Side-chain substitutions in a minibinder against a Bacillus MazG-like protein

The target was a MazG-like family protein from Bacillus, modelled with this sequence: MIKNDQIKVEDFILKHNLKTSIETRMLDLLSEIGELAKEVLKGNSYGTNSLVLTEDWADELGDVYFAVLCLAIESDVNIHQALNDTIEKYNKRIAVKSNPGSE

The starting minibinder had this sequence: GYEEAIEYIKKAQELLEQLDKVKDDGSPEAKKKALELQLQLAENFVSFIEYMLENASNLPEPNRKILFIIKDVLNAMIEELKRRLANN

Here is the predicted structure of the unmutated complex.
């Protein structure tokens, strides 16, 4: 689960003495998203308009997720809590639109 | 469609190449340029992820959740990069 993933990555970073700057983590994340984007090109078949995602794309998504967790750790951010806050925000938006006369 | 995804990818590659040229230069000018490039990259990647969430066929739910996380982190990064640029 996402909650435990950050703990696992933090333990890995500490065990291997891999702490670094937030700046380095931001650069690493942007580089990995660039690699993920390139994998989209491999999945698009000739003569179709739909995006077809490959196994290589899913593997690279894992690398991006690892980089996100590293950045969260260096920034002292709990990524699980951050995601839950975002979901709760969208749920409130949906509820307001469904009950426009409610106060 | 597919053409829109290509434009995001192409712009990202151009920005990453520029960033790679300046990221290890310690000068104040290069540091500012790196922040500007990172901001442009992060903004481009938010648009790319929004496109993927709307247009990729049969995106599994776990992968969809990860894309939302990446987008949220990119938005937070954009705010921090803007703050750093404003303080220069």
């Amino acid at each position: 689960m996402i909650k435990n993933d950050q703990i696992k990555v933090e333990d890995f970073i500490l065990k291997h003495n891999l702490k670094t700057s937030i700046e380095t983590r931001m650069l690493d994340l942007l580089s990995e998203i660039g690699e993920l984007a390139k994998e989209v090109l491999k999945g698009n078949s000739y003569g179709t308009n739909s995006l077809v995602l490959t196994e290589d794309w899913a593997d690279e998504l894992g690398d991006v997720y690892f980089a996100v967790l590293c950045l969260a750790i260096e920034s002292d951010v709990n990524i699980h809590q951050a995601l839950n806050d975002t979901i709760e925000k969208y749920n409130k938006r949906i509820a307001v639109k469904s009950n426009p006369g409610s106060e | 469609g597919y053409e829109e995804a290509i434009e995001y990818i192409k712009k990202a590659q151009e920005l990453l190449e520029q960033l790679d040229k300046v990221k290890d230069d310690g000068s104040p000018e290069a540091k500012k340029k790196a922040l500007e490039l990172q901001l442009q990259l992060a903004e481009n990647f938010v648009s790319f992820i929004e496109y993927m969430l709307e247009n990729a066929s049969n995106l599994p739910e776990p992968n969809r959740k990860i894309l939302f996380i990446i987008k949220d982190v990119l938005n937070a990064m954009i705010e921090e990069l803007k703050r750093r640029l404003a303080n220069n």

All structures and binding outcomes described here were computed, and none was measured.

1. The I69L mutation was predicted to be neutral, so the starting design remained the running best. In the binder's third helix, Ile69 lay against target Ile79 and Leu83. Leucine kept those partners and also reached target Val68, while binder Asp72 gained a salt bridge to target Lys89. This hydrophobic patch apparently accepted either isomer, and the added contacts brought no clear advantage.

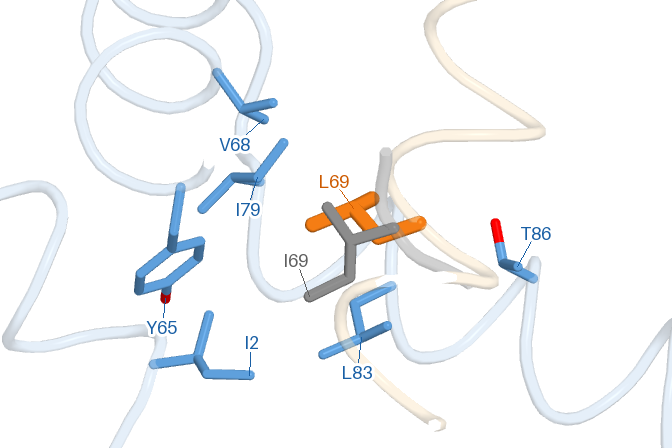
The I69L site with target Val68, Ile79 and Leu83; in the close-ups, the old side chain is gray, the new one orange and the target's residues blue. The close-ups each come from a single predicted structure, whose polar contacts are dashed; the text counts only contacts that most of the models share.

2. With Y2P, computed binding was essentially unchanged, and the mutation was not kept. Tyr2, at the start of the binder's first helix, rested on target Asn44. Proline met target Asn49 instead, and binder Ile6 came into contact with target Leu41. Proline is usually tolerated in the first turn of a helix, which may explain why so different a residue cost so little.

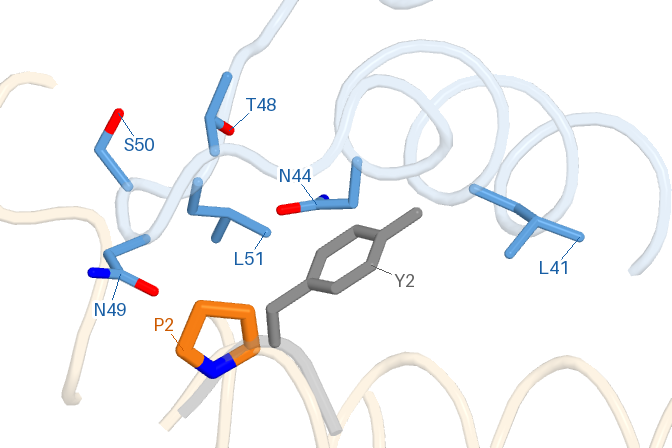
Y2P shown with target Leu41, Asn44 and Asn49.

3. The L41N mutant was expected to be a far weaker binder than the running best and was discarded. Binder Leu41, in the second helix, sat against target Leu30. Asparagine still reached that residue, but the contact between binder Gln13 and target Lys38 disappeared. A polar amide beside a leucine gives up water without receiving hydrogen bonds in return, and this mismatch was a likely source of the penalty.

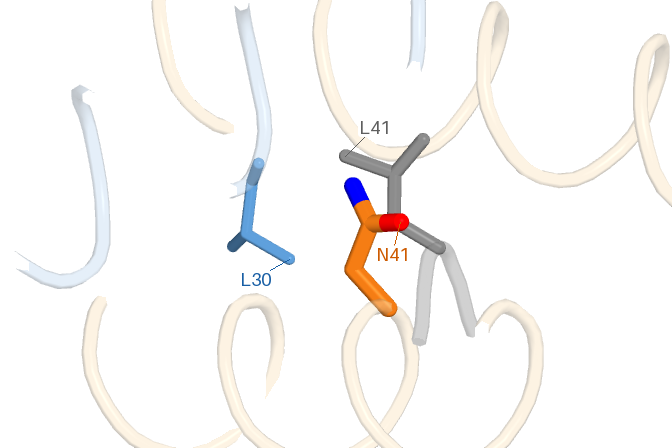
The binder's L41N mutation beside target Leu30.

4. Q38W was computed to be strongly unfavorable and was rejected. Gln38, in the binder's second helix, had leaned on target Leu27 and Leu30. The mutant could not be placed reliably on the target, so no contacts could be assigned to the tryptophan. Although the neighboring leucines were hydrophobic, the broad, rigid indole ring may have been too bulky for the space beside them.

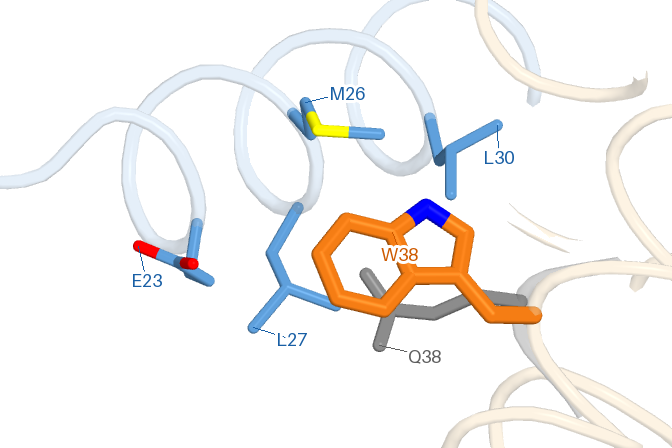
Q38W with target Glu23, Met26, Leu27 and Leu30.

5. The I66R mutation was predicted to be highly deleterious, again leaving the starting design in place. Ile66, in the binder's third helix, had nestled against target Leu61 and Tyr65, whereas the arginine mutant gave no trustworthy binding geometry. The probable difficulty was a long, charged side chain in a largely nonpolar site, where burying the charge would be costly.

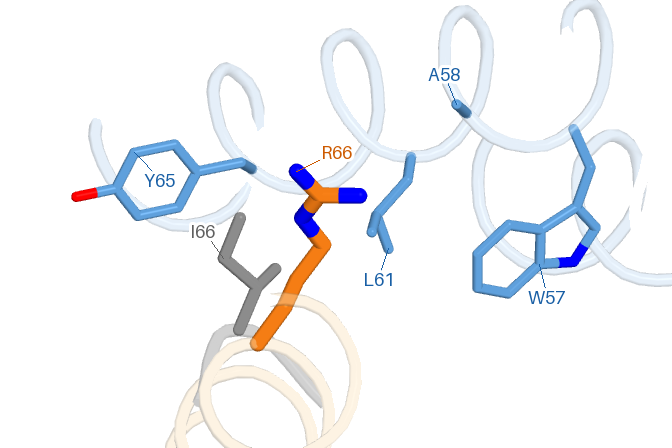
The I66R mutant laid onto the earlier design's pose, with target Trp57, Ala58, Leu61 and Tyr65.

6. I70V was predicted to be beneficial, and this mutant became the running best. Ile70, in the binder's third helix, contacted target Ile33 and Val64. Valine retained both and added target Val68, despite being one carbon smaller. Trimming the side chain while keeping its branched, hydrophobic character may have let the helix settle more closely against the target.

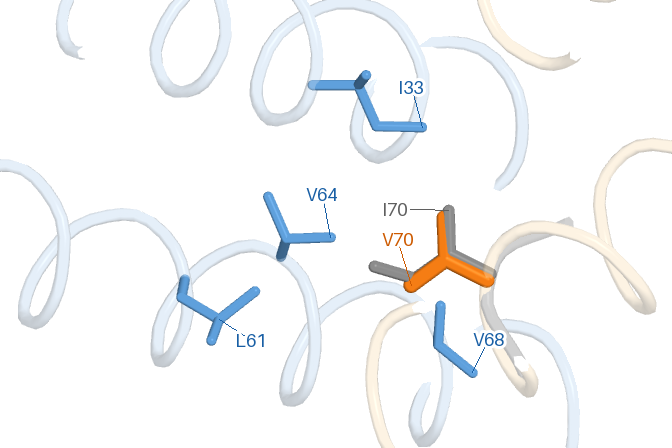
I70V among target Ile33, Leu61, Val64 and Val68.

7. The double mutant F45V+M77S was expected to be a much weaker binder than the I70V design, and neither mutation was retained. Phe45, in the binder's second helix, had covered target Leu30, Ile33 and Gly34, and Met77, in its third, had lain against target Met26 and Leu30. The mutant's placement was too uncertain for new contacts to be described. Both mutations removed hydrophobic bulk and plausibly left gaps in the interface, but their separate shares of the loss were unknown.

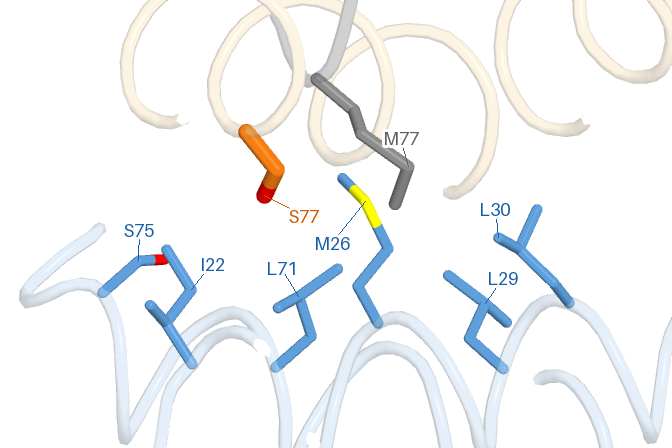
The M77S site with target Met26, Leu29 and Leu30.

8. E3Q was predicted to be neutral and was not carried forward. Neither glutamate nor glutamine at this position in the binder's first helix made a persistent contact with the target. Removing a negative charge that had no partner across the interface presumably changed little that mattered to the complex.

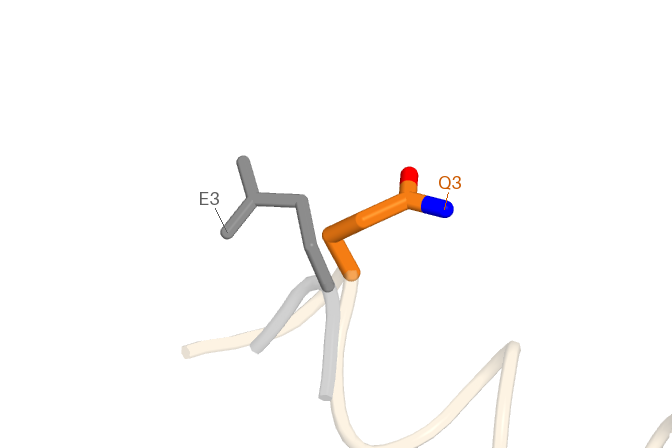
E3Q, with no target residue near enough to be drawn.

9. D72V was computed to be favorable and joined I70V in the running best. Asp72, in the binder's third helix, had both touched target Thr86 and formed a hydrogen bond with it. Valine gave up the bond but stayed against the threonine, and binder Phe68 gained a contact with target Leu83. Threonine offers a methyl group as well as a hydroxyl, so a nonpolar neighbor may have suited it better than a carboxylate that had to shed water.

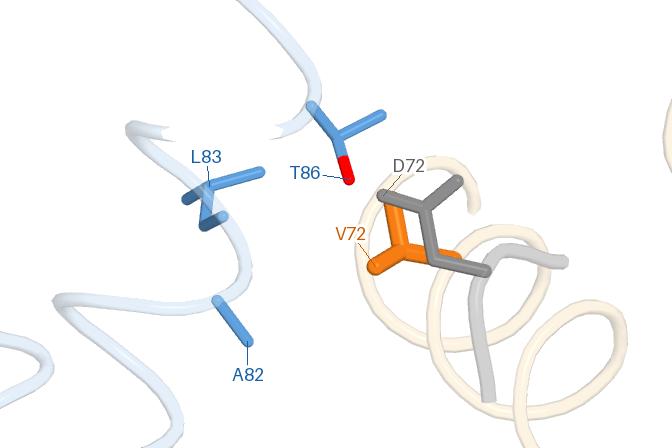
D72V beside target Ala82, Leu83 and Thr86.

10. The F68H mutant was expected to bind about as well as the running best and was set aside. Phe68, in the binder's third helix, lay across target Leu83, Ile87 and Tyr90, but histidine held no lasting contact. Binder Met52 also parted from target Val40 and Leu53, and binder Leu81 from target Met26. These losses would have suggested a penalty, so the contacts did not explain the result.

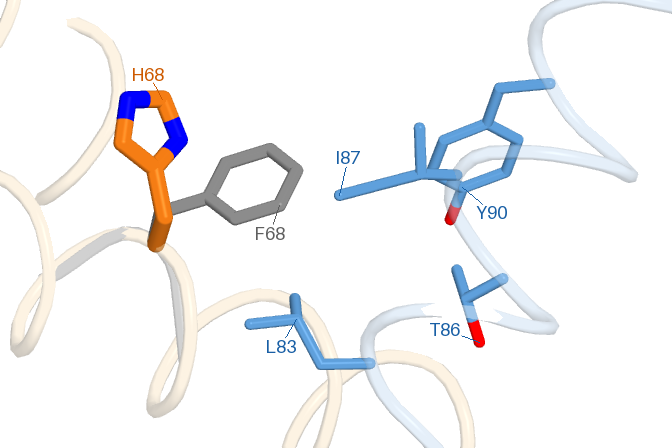
F68H with target Leu83, Thr86, Ile87 and Tyr90.

11. For L16Q, the predicted effect was neutral, and the running best was unchanged. Leu16, in the binder's first helix, only grazed target Leu30, Ser31 and Gly34, and glutamine similarly brushed Leu30 and Ser31. Meanwhile, target Leu53 exchanged its contact with binder Met52 for one with binder Leu59. Unlike binder position 41, this site accepted an amide near target Leu30, probably because it lay at the rim, where water could still reach it.

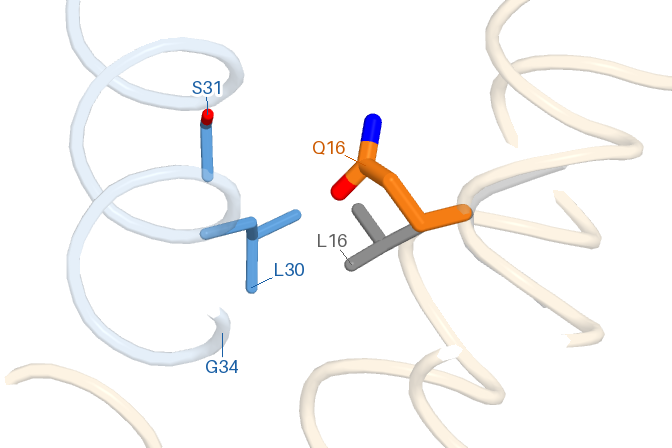
L16Q near target Leu30, Ser31 and Gly34.

12. The L59I+A76M mutant was expected to be a stronger binder, and both mutations entered the running best. In the loop before the binder's third helix, Leu59 had rested on target Trp57, and isoleucine engaged both Trp57 and Leu53. Within that helix, Ala76 had lacked a regular partner, whereas the longer methionine reached target Val77. Binder Ala56 also gained target Leu51, while binder Met52 lost target Val40 and Leu53. Added hydrophobic contact at either site could have produced the gain, but neither mutation was examined alone.

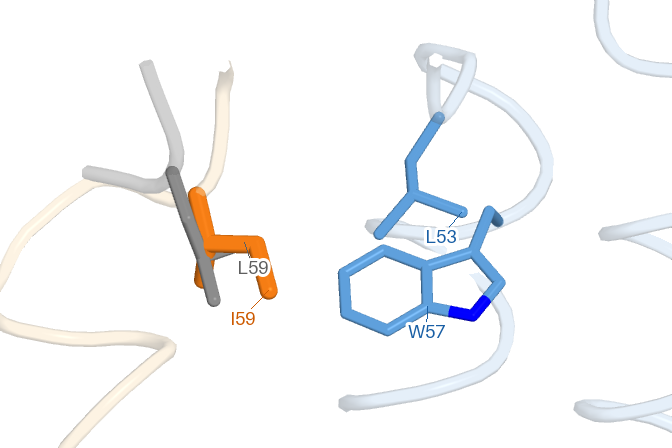
The L59I site with target Leu53 and Trp57.

13. Y2S made no appreciable difference to predicted binding and was not adopted. In the running best, Tyr2 of the binder's first helix lay against target Ser45 and Tyr46, while the small serine merely skimmed target Asn44 and Thr48. Together with the earlier proline mutant, this suggested that the aromatic ring contributed little, even though it touched the target.

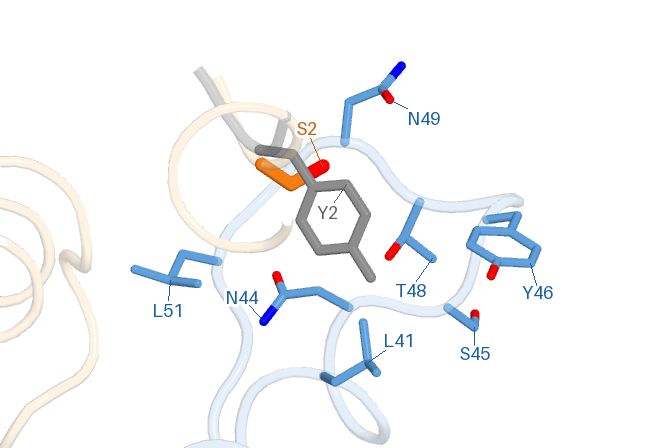
Y2S with target Asn44, Ser45, Tyr46 and Thr48.

14. The Q38M mutation was predicted to be neutral, so glutamine stayed in the binder's second helix. Methionine preserved the contacts with target Leu27 and Leu30 and extended to target Met26, while binder Phe68 lost touch with target Thr86. Methionine is flexible and close to glutamine in size, so the contrast with tryptophan suggested that shape mattered more here than polarity.

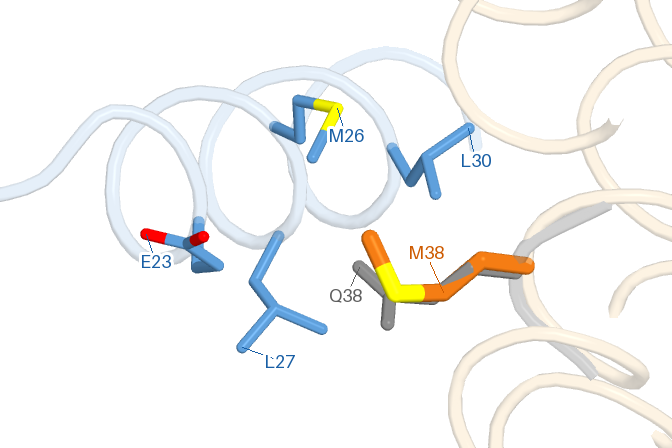
Q38M beside target Glu23, Met26, Leu27 and Leu30.

15. S47G was computed to be neither favorable nor unfavorable and was not kept. Neither serine nor glycine at this position in the binder's second helix engaged the target consistently, although binder Met52 regained target Val40 and Leu53. Those contacts had already been lost in neutral and beneficial mutants alike, so they seemed a poor guide to predicted binding.

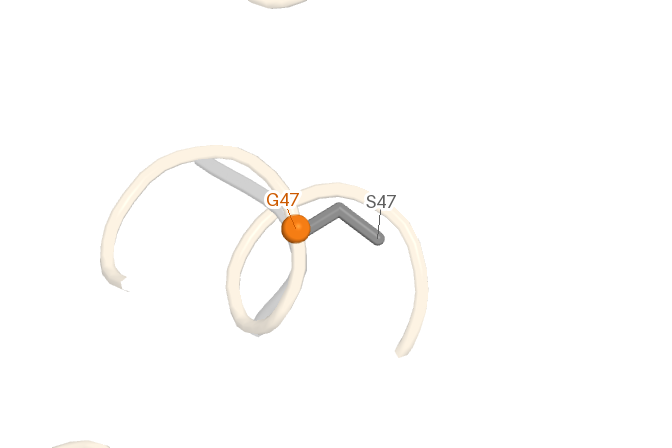
S47G, with no target residue close enough to appear.

16. The combination I6K+Q38M was predicted to be neutral, and the running best stood. In the binder's first helix, Ile6 made only glancing contact with target Leu41, as did the lysine that replaced it. Binder Met38 again added target Met26 to the leucines that glutamine had contacted. Because Q38M alone had also been neutral, position 6 appeared exposed enough to tolerate a charge.

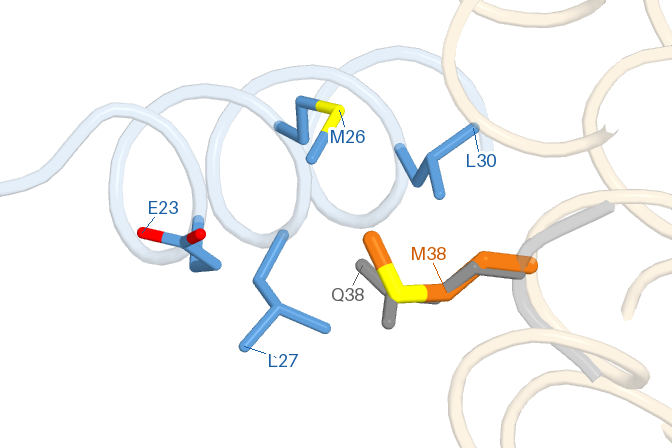
The Q38M site of the double mutant, with target Met26, Leu27 and Leu30.

17. The Y2P+I6K mutant was expected to be a comparable binder and did not replace the running best. Proline gave up the tyrosine's contacts with target Ser45 and Tyr46 and only brushed target Thr48. Lysine lay more fully against target Leu41 than isoleucine had, presumably through its aliphatic stem. Binder Met52 gained target Val40 and binder Asn63 gained target Trp57, while binder Ala56 lost target Leu53. The start of the first helix again appeared permissive.

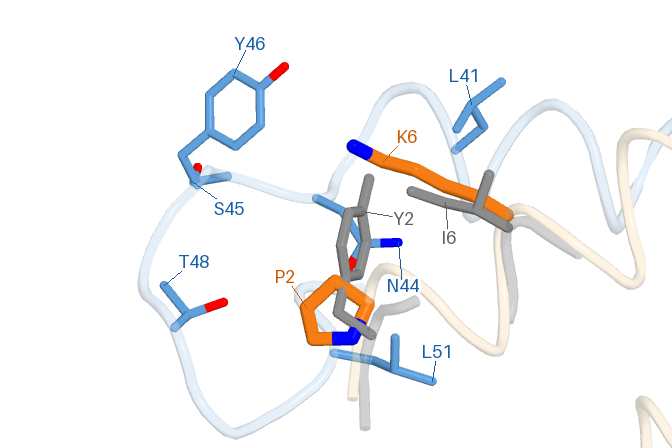
Y2P+I6K with target Leu41, Ser45, Tyr46 and Thr48.

18. I6K+I9V was predicted to be neutral, and neither mutation was retained. Ile9, in the binder's first helix, contacted target Ala37, Val40 and Leu41, and valine exchanged Val40 for target Lys38. Binder Lys6 again settled against target Leu41, whose backbone gained a hydrogen bond from binder Tyr2, while binder Phe68 lost target Thr86. The same shortening that had helped at binder position 70 brought no gain in this pairing, suggesting that its value depended on the local fit.

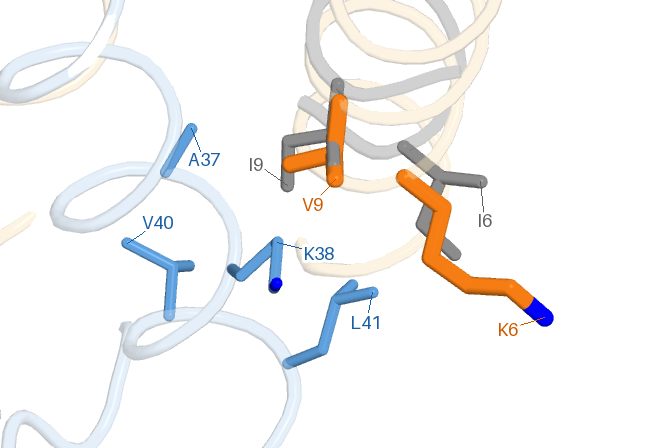
I6K+I9V with target Ala37, Lys38, Val40 and Leu41.

The best design overall was mutant 12, which carried L59I+I70V+D72V+A76M and was expected to be a far stronger binder than the starting design. Its interface was predicted with confidence, and its sequence was: GYEEAIEYIKKAQELLEQLDKVKDDGSPEAKKKALELQLQLAENFVSFIEYMLENASNIPEPNRKILFIVKVVLNMMIEELKRRLANN

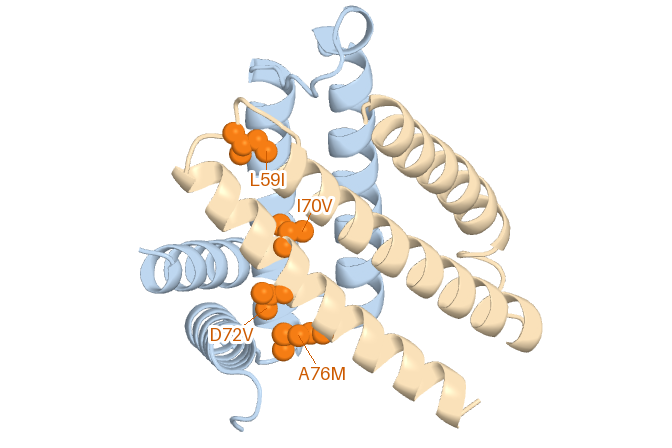
The whole final complex, with the target in pale blue, the binder in pale orange and the side chains that differ from the start as orange spheres.

Taken together, the predictions favored a broad hydrophobic face built mainly from the binder's second and third helices. Binder Leu41, Phe45 and Met77 covered the target helix around Met26, Leu30 and Ile33, and binder Ile66 met target Leu61 and Tyr65. These positions appeared to need substantial nonpolar side chains, although Phe45 and Met77 were only changed together. A salt bridge from binder Arg84 to target Glu23 accompanied this face, but its contribution was not tested.

The predictions also favored compact valines at binder position 70, facing target Ile33, Val64 and Val68, and at position 72, facing target Ala82 and Thr86, even at the cost of a hydrogen bond. Binder Ile59 and Met76 were favored as a pair, the former against target Leu53 and Trp57 and the latter against target Val77. Binder position 69 accepted isoleucine or leucine, and position 38 a slender, flexible glutamine or methionine. The mutations tried at binder positions 2, 3, 6, 9, 16, 47 and 68 made little difference. The changes to avoid, according to the predictions, were a polar amide at binder position 41, a charged side chain at 66, a bulky ring at 38, and the joint loss of hydrophobic bulk at 45 and 77.